Side-chain swaps in a minibinder against an actinomycete DUF1801 protein

The site on this DUF1801 domain-containing protein from Actinomycetes poses a problem of mixed chemistry. Aromatic and aliphatic side chains lie among charged ones on its strands and loops, so a helical binder must cover greasy surface without stranding polar groups. All structures and binding outcomes described here are computed, not measured.

Target sequence: MSNEHEPDIQAWLAGLGEKQRDEAEALVALVNTADPRIQQAVKWGRITFTVENRWHDWLCGISAAKTGVRLVFHKGVLLDDPDGLLTGSARYVREIPAQRAIGHPDAIRALIHSALTHQTDMLDRP

Starting binder sequence: FVRRILYATEEEKDRLIEKYPPEELLRLADEVLEVLRAEEARNPSPETRARIQRWLSFYIILEWLDRDEQADASQ

Backbone model:
């Protein structure tokens, strides 16, 4: 548990428009339901999640743009996505719009569990 | 330049993010990884493997930043 990051999280959320803030808060709540070990911080200007202080082994994070809030899986290419929720064509990173993620909470928790399994894997595959 | 940057610290990498656009740094990271992977193939070592892993982690940061820049530009 790391409460030292909570003021930064609140400041980040406060800087969003109302709709974006509601979406980001819902995503934060959803992510935290997946595993009690999950920690959150603002890293690289974005809400970033991990376990066991492994911030550079990448679990997932939240991006906010004017067009919407997105749940980002940094090692998304490695994940099993049976419901077809992940989007993006980057080499590794995948993302899900917030409203879609919020509407599929069981599937999102399954993706987070998959990401936890792969968190220490480095990407040797293209 | 690639040969010099291979040994960059994480702080030095963070400063690169401040100076250069993510698209340019992704190309740099690709070149660094190509060199490191060739070195690992010739001379496997835990040090080279760890350096590859740190550069892949940096690559992921850069993809995230680049994707966000694209998302902001799309509207």
């Amino acid at each position: 548990m790391s409460n030292e990051h909570e003021p930064d999280i609140q400041a980040w959320l406060a800087g969003l428009g109302e709709k974006q803030r509601d979406e980001a808060e819902a995503l934060v709540a959803l992510v935290n339901t997946a595993d009690p070990r999950i920690q959150q911080a603002v890293k690289w200007g974005r809400i970033t999640f991990t376990v066991e202080n492994r911030w550079h082994d990448w679990l997932c994070g939240i991006s906010a743009a004017k067009t919407g809030v997105r749940l980002v899986f940094h090692k998304g290419v490695l994940l099993d996505d049976p419901d077809g929720l992940l989007t993006g064509s980057a080499r590794y990173v995948r993302e899900i719009p917030a409203q879609r993620a919020i509407g599929h909470p069981d599937a999102i928790r399954a993706l987070i569990h998959s990401a936890l399994t792969h968190q220490t894997d480095m990407l040797d595959r293209p | 330049f690639v040969r010099r940057i291979l040994y960059a610290t994480e702080e030095e990498k963070d400063r690169l993010i401040e100076k250069y656009p993510p698209e340019e740094l992704l190309r740099l990271a690709d070149e660094v990884l190509e060199v490191l992977r060739a070195e690992e193939a010739r001379n496997p070592s835990p040090e080279t493997r760890a350096r590859i892993q740190r550069w892949l982690s940096f690559y992921i940061i850069l993809e995230w930043l680049d994707r966000d820049e694209q998302a902001d530009a799309s509207q």

The 75-residue binder starts out docked mainly through its fourth helix. Its I60, I61 and W64 lie against a largely aromatic patch of the target, E63 hydrogen-bonds to the target backbone at R91, Y92 and V93, and R67 and D68 form salt bridges.

In round 1, the binder carrying E10->W is predicted to bind more favorably than the starting design. E10, in the second helix, has no steady contact, whereas the tryptophan rests against target H56, and binder D14 gains a hydrogen bond to target W44. The broad ring plausibly extends the buried surface. W10 is carried forward.

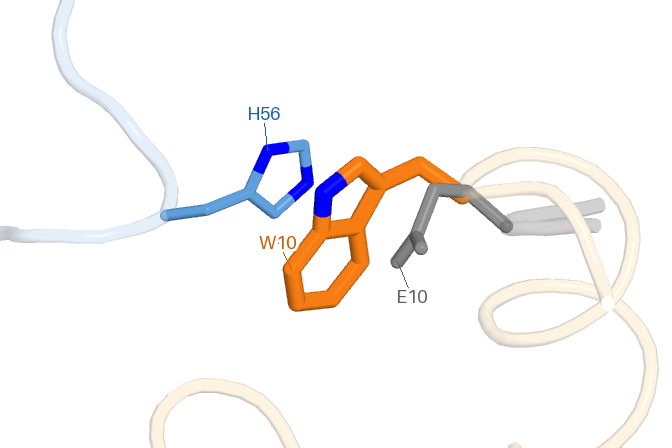
E10->W beside target H56, with the old side chain gray, the new one orange and the target's residues blue. Throughout, dashed lines are the polar contacts of just the one model drawn; only those that persist from model to model count as bonds in the text.

In round 2, with W10->D, the complex is expected to form less readily. Aspartate still touches target H56 but offers far less surface, and binder salt bridges to target R70 and R91 disappear. Mere contact with the histidine seems insufficient, and W10 stays.

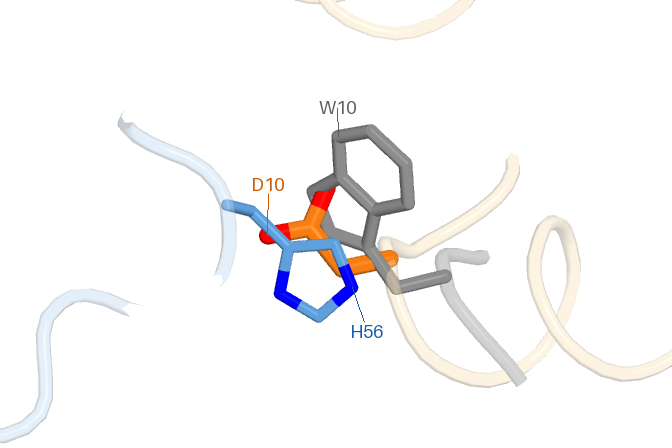
W10->D beside target H56.

In round 3, against the best design so far, R37->Y, S57->L and I61->T together confer improved predicted binding. In the third helix, Y37 lies against target R125, where the arginine had no steady partner. L57 trades a hydrogen bond to target D57 for packing on D57 and L123, while T61 keeps the contacts with target W44 and W58. This round cannot apportion the credit, and all three are kept.

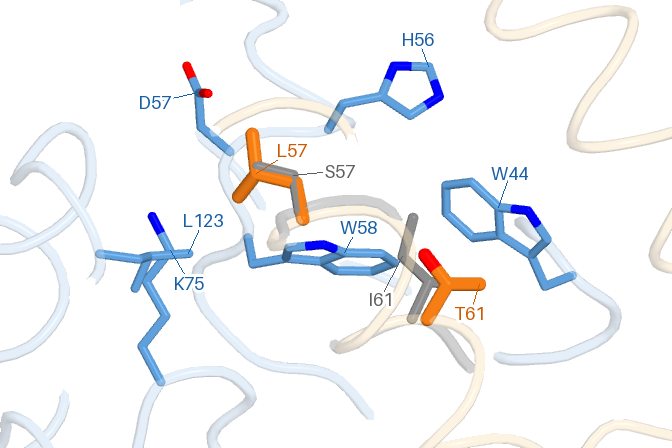
S57->L and I61->T among target W44, D57, W58 and L123.

In round 4, L33->M makes for a worse binder in the model and is dropped. Neither side chain at this third-helix position steadily touches the target, so the contacts do not explain the loss.

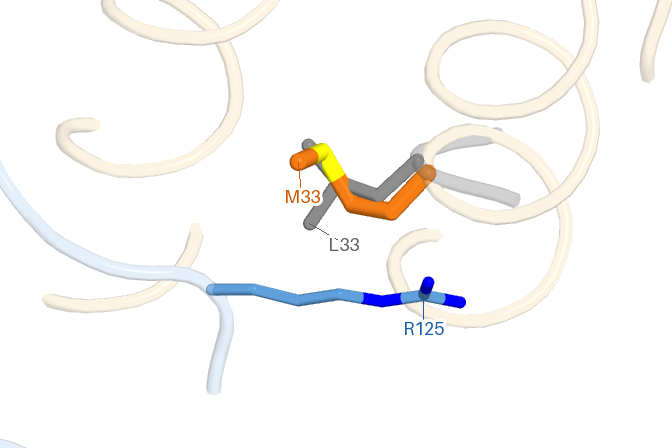
L33->M near target R125.

In round 5, the binder carrying E63->I, R67->I and Q75->M is computed to bind comparably to the best design so far. I63 loses the backbone hydrogen bonds and touches only target V93. I67 gives up a salt bridge to target E95 but also escapes the like charge of target R70, and M75 keeps the glutamine's contacts with target K66 and T67. Losses and gains may cancel, and none is adopted.

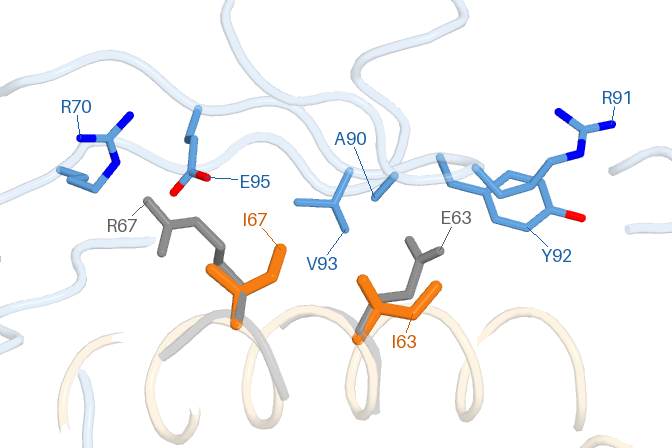
E63->I and R67->I with target R70, A90 to V93, and E95.

In round 6, with Y37->R, the complex is predicted to form far less readily. The arginine gains a salt bridge to target D124 but gives up the tyrosine's packing on target R125. A neutral ring probably suits that positive neighbor better than another positive charge does. This reversal isolates Y37 as valuable, and it stays.

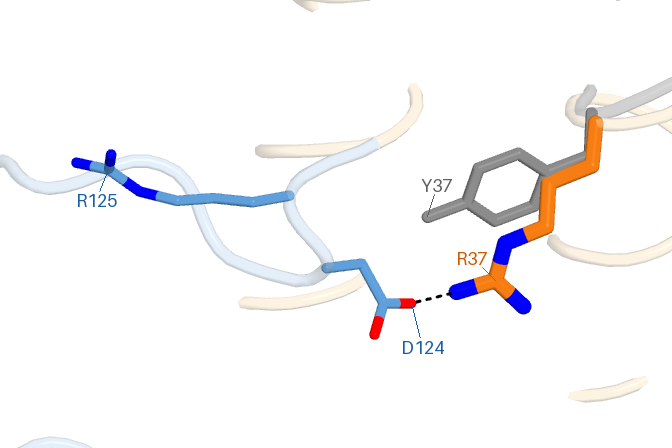
Y37->R beside target D124 and R125.

In round 7, Q53->F, L56->E and I60->R confer diminished predicted binding. F53 loses the glutamine's contacts with target M122 and L123, including a backbone hydrogen bond, and E56 loses the leucine's hold on L123. R60 hydrogen-bonds to target H74 but brings a positive charge close to target K75. Any of these could be costly, and the set is discarded.

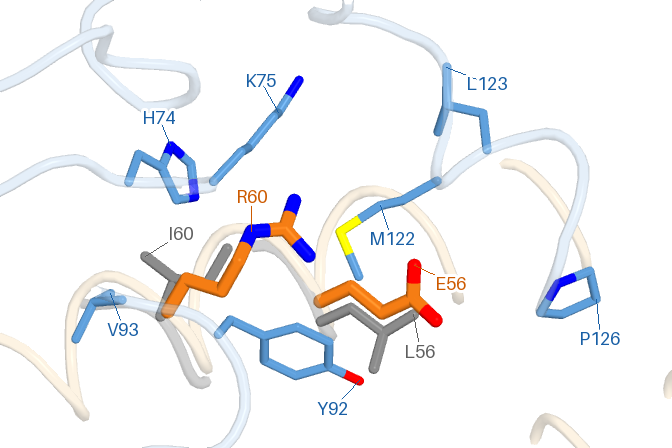
I60->R and L56->E among target H74, K75, Y92, M122 and L123.

In round 8, Y7->H makes for a worse binder by prediction and is not kept. Neither residue at this first-helix position has a steady target contact, leaving the result unexplained.

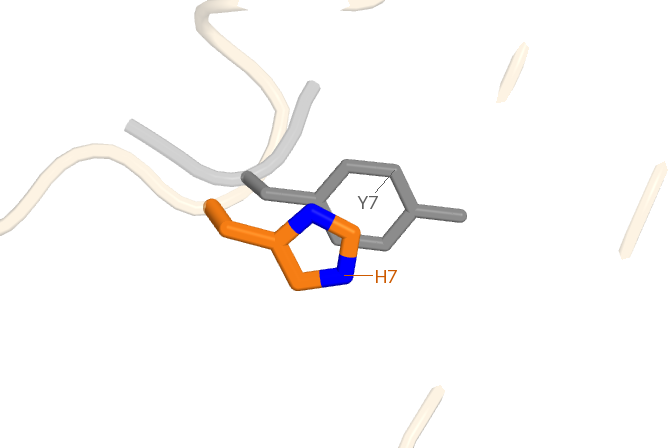
Y7->H, with no target residue close enough to draw.

In round 9, the binder carrying L65->Q is modelled to bind less favorably than the best design so far. Leucine lies against target R46, which glutamine only grazes, and binder D68 also stops packing there. A nonpolar side chain may better cover the arginine's hydrocarbon stem, so L65 remains.

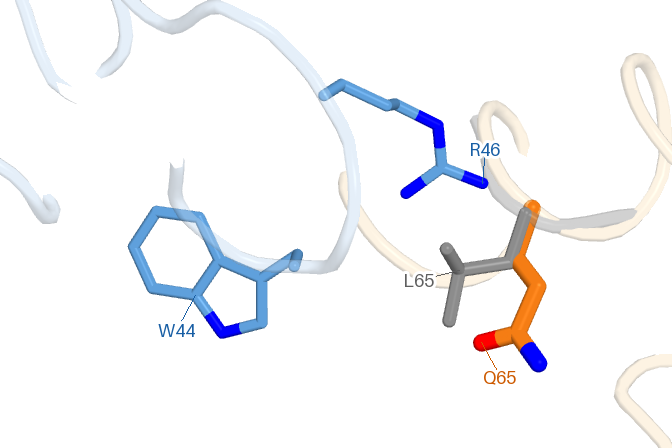
L65->Q beside target W44 and R46.

In round 10, with L57->P, the complex is expected to form less readily. Proline loses the packing on target D57 and L123, and binder Q53 lets go of L123 too. Proline also tends to distort helices, and new contacts from the third helix to target R91 and Y92 apparently fail to compensate. L57 is retained.

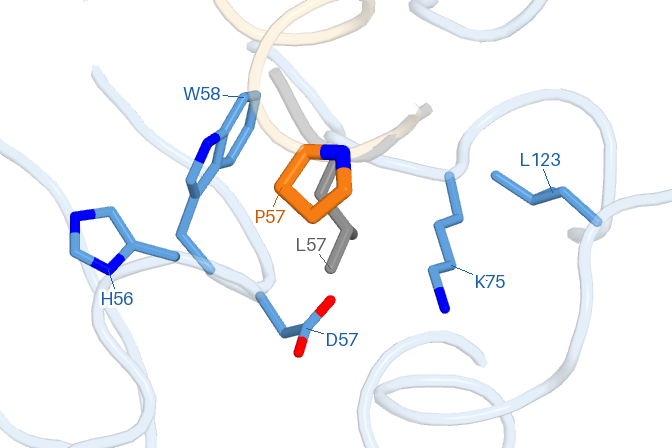
L57->P near target H56, D57 and L123.

In round 11, L57->F, Y59->F and E63->D confer greatly diminished predicted binding. F57 leaves target L123 for W44, W55, H56 and W58, while F59 keeps target R91 but loses Y92. D63, one carbon shorter than glutamate, makes none of its backbone hydrogen bonds. The swaps cannot be judged separately, and all are dropped.

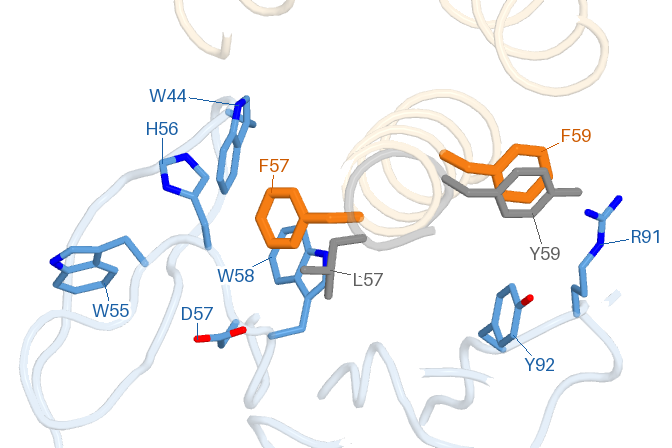
L57->F and Y59->F with target W44, W55, H56, W58, R91 and Y92.

In round 12, L33->F, L57->A and D72->S make for a much worse binder in the model. F33 reaches target P126, but A57 exchanges the leucine's packing for a backbone hydrogen bond to target W58, and S72 loses a hydrogen bond to the target backbone at K66. The two smaller side chains may leave too little contact. None is kept.

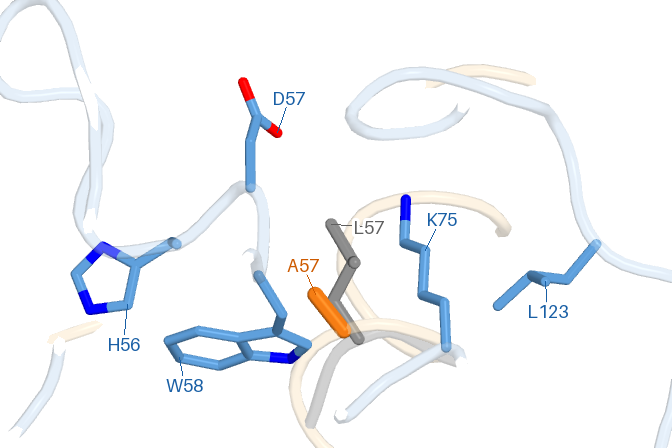
L57->A near target D57, W58 and L123.

In round 13, the binder carrying Y37->F, T61->S and E63->D is computed to bind far less favorably than the best design so far. F37 still meets target R125, and S61 still meets target W44 and W58. D63 again lacks the backbone hydrogen bonds, and binder W64 loses its bond to target S63. Suspicion falls on D63, shared with round 11 but never tested alone. The set is rejected.

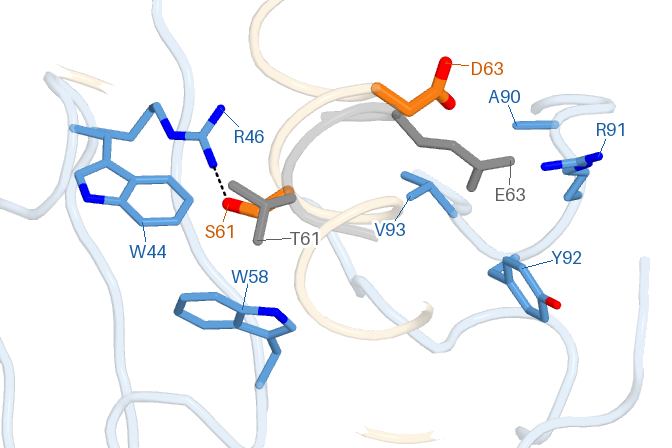
E63->D and T61->S with target W44, W58 and A90 to V93.

In round 14, with W10->N, Q53->K and R67->L, the complex is predicted to form less readily. N10 loses target H56, K53 abandons target M122 and L123 for a salt bridge to target D57, and L67 trades target E95 for A90 and V93. The new contacts seem not to repay the lost ones, so none of these swaps is adopted.

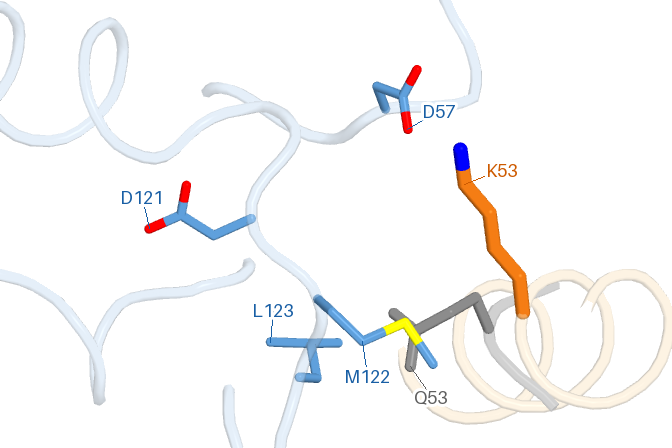
Q53->K with target D57, M122 and L123.

In round 15, E63->R confers sharply diminished predicted binding and is discarded. Arginine makes no steady contact where glutamate engaged target A90 to V93. A carboxylate can accept hydrogen bonds from backbone amides, whereas arginine cannot, and it may also be repelled by target R91.

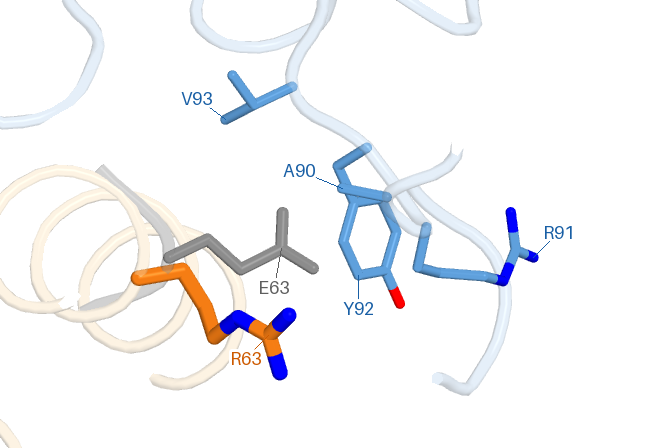
E63->R beside target A90 to V93.

In round 16, E63->L makes for a worse binder by prediction, though less severely than arginine. Leucine also has no steady contact, which suggests that the lost hydrogen bonds matter even without a charge reversal. The isoleucine of round 5 may have been offset by its companion swaps or its own contact with target V93. E63 stays.

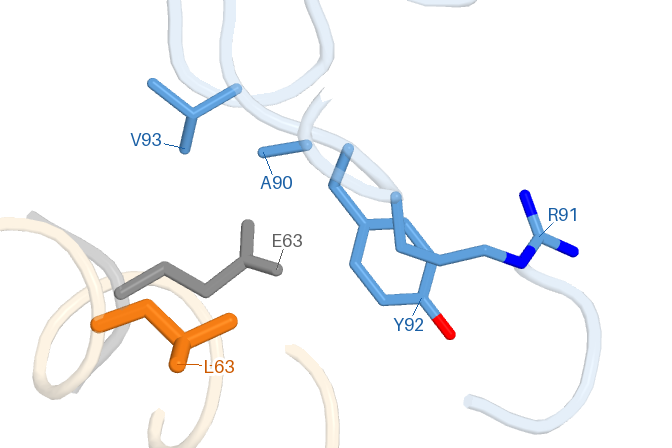
E63->L beside target A90 to V93.

In round 17, the binder carrying D72->N is modelled to bind more favorably than the best design so far. Asparagine keeps the packing on target A65 and the hydrogen bond to the K66 backbone, though it no longer packs on K66. The contacts show no clear gain, but a neutral amide may be easier to bury than a carboxylate. N72 is carried forward.

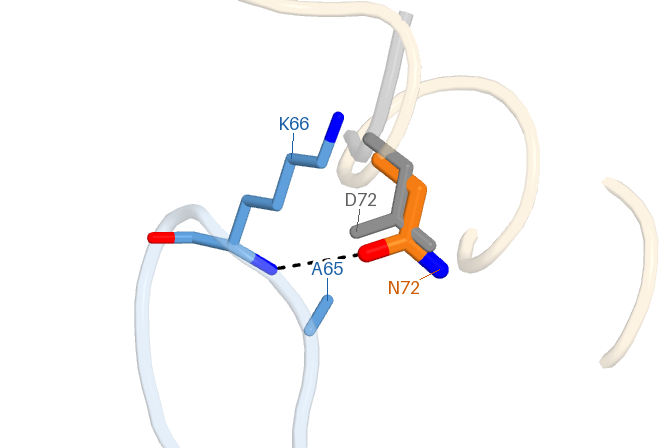
D72->N beside target A65 and K66.

In round 18, with V2->A, the complex is expected to form more readily, and the swap is kept. Neither residue at this loop position steadily touches the target, so the contacts offer no explanation.

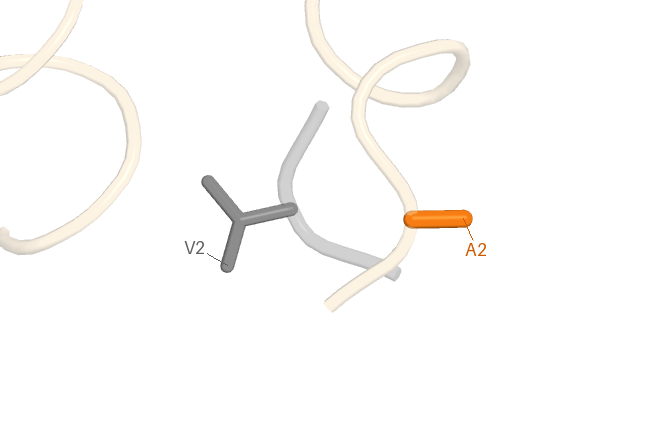
V2->A, with the old binder laid onto the new pose and no target residue close enough to draw.

The best design overall carries V2->A, E10->W, R37->Y, S57->L, I61->T and D72->N. It is predicted to bind far better than the start, with a confidently modelled interface.

Final binder sequence: FARRILYATWEEKDRLIEKYPPEELLRLADEVLEVLYAEEARNPSPETRARIQRWLLFYITLEWLDRDEQANASQ

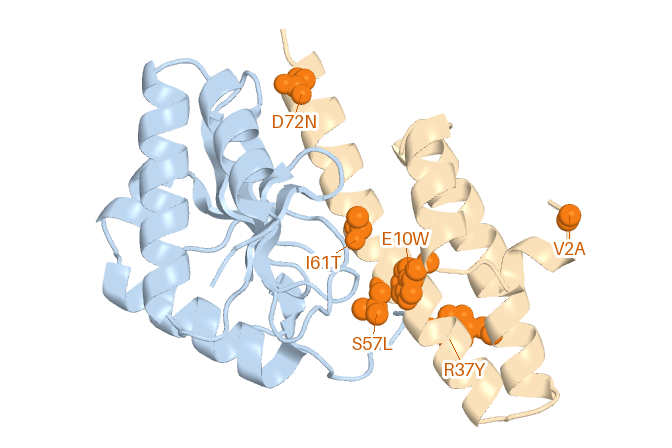
The final complex, with the target pale blue, the binder pale orange and side chains that differ from the start as orange spheres.

The predictions favor a binder whose fourth helix carries the interface, supported by aromatic rings at position 10, against target H56, and position 37, against target R125. Single swaps support glutamate at 63 for the target backbone at R91 to V93, leucine at 57 near target D57, leucine at 65 on target R46, and asparagine at 72 by target K66. Q53, L56, Y59, I60 and T61 cover the target's nonpolar and aromatic residues, although they were varied only in groups. W64, packed among target W44, W58 and V72, and D68, paired with target R46 and R70, look central but were never varied.

The predictions disfavor arginine at 37 or 63, leucine and probably aspartate at 63, an acid at 10, proline at 57 and glutamine at 65. Trading established packing for a new salt bridge does not pay in these models, and even positions without steady target contact, such as 7 and 33, cannot be assumed free to change.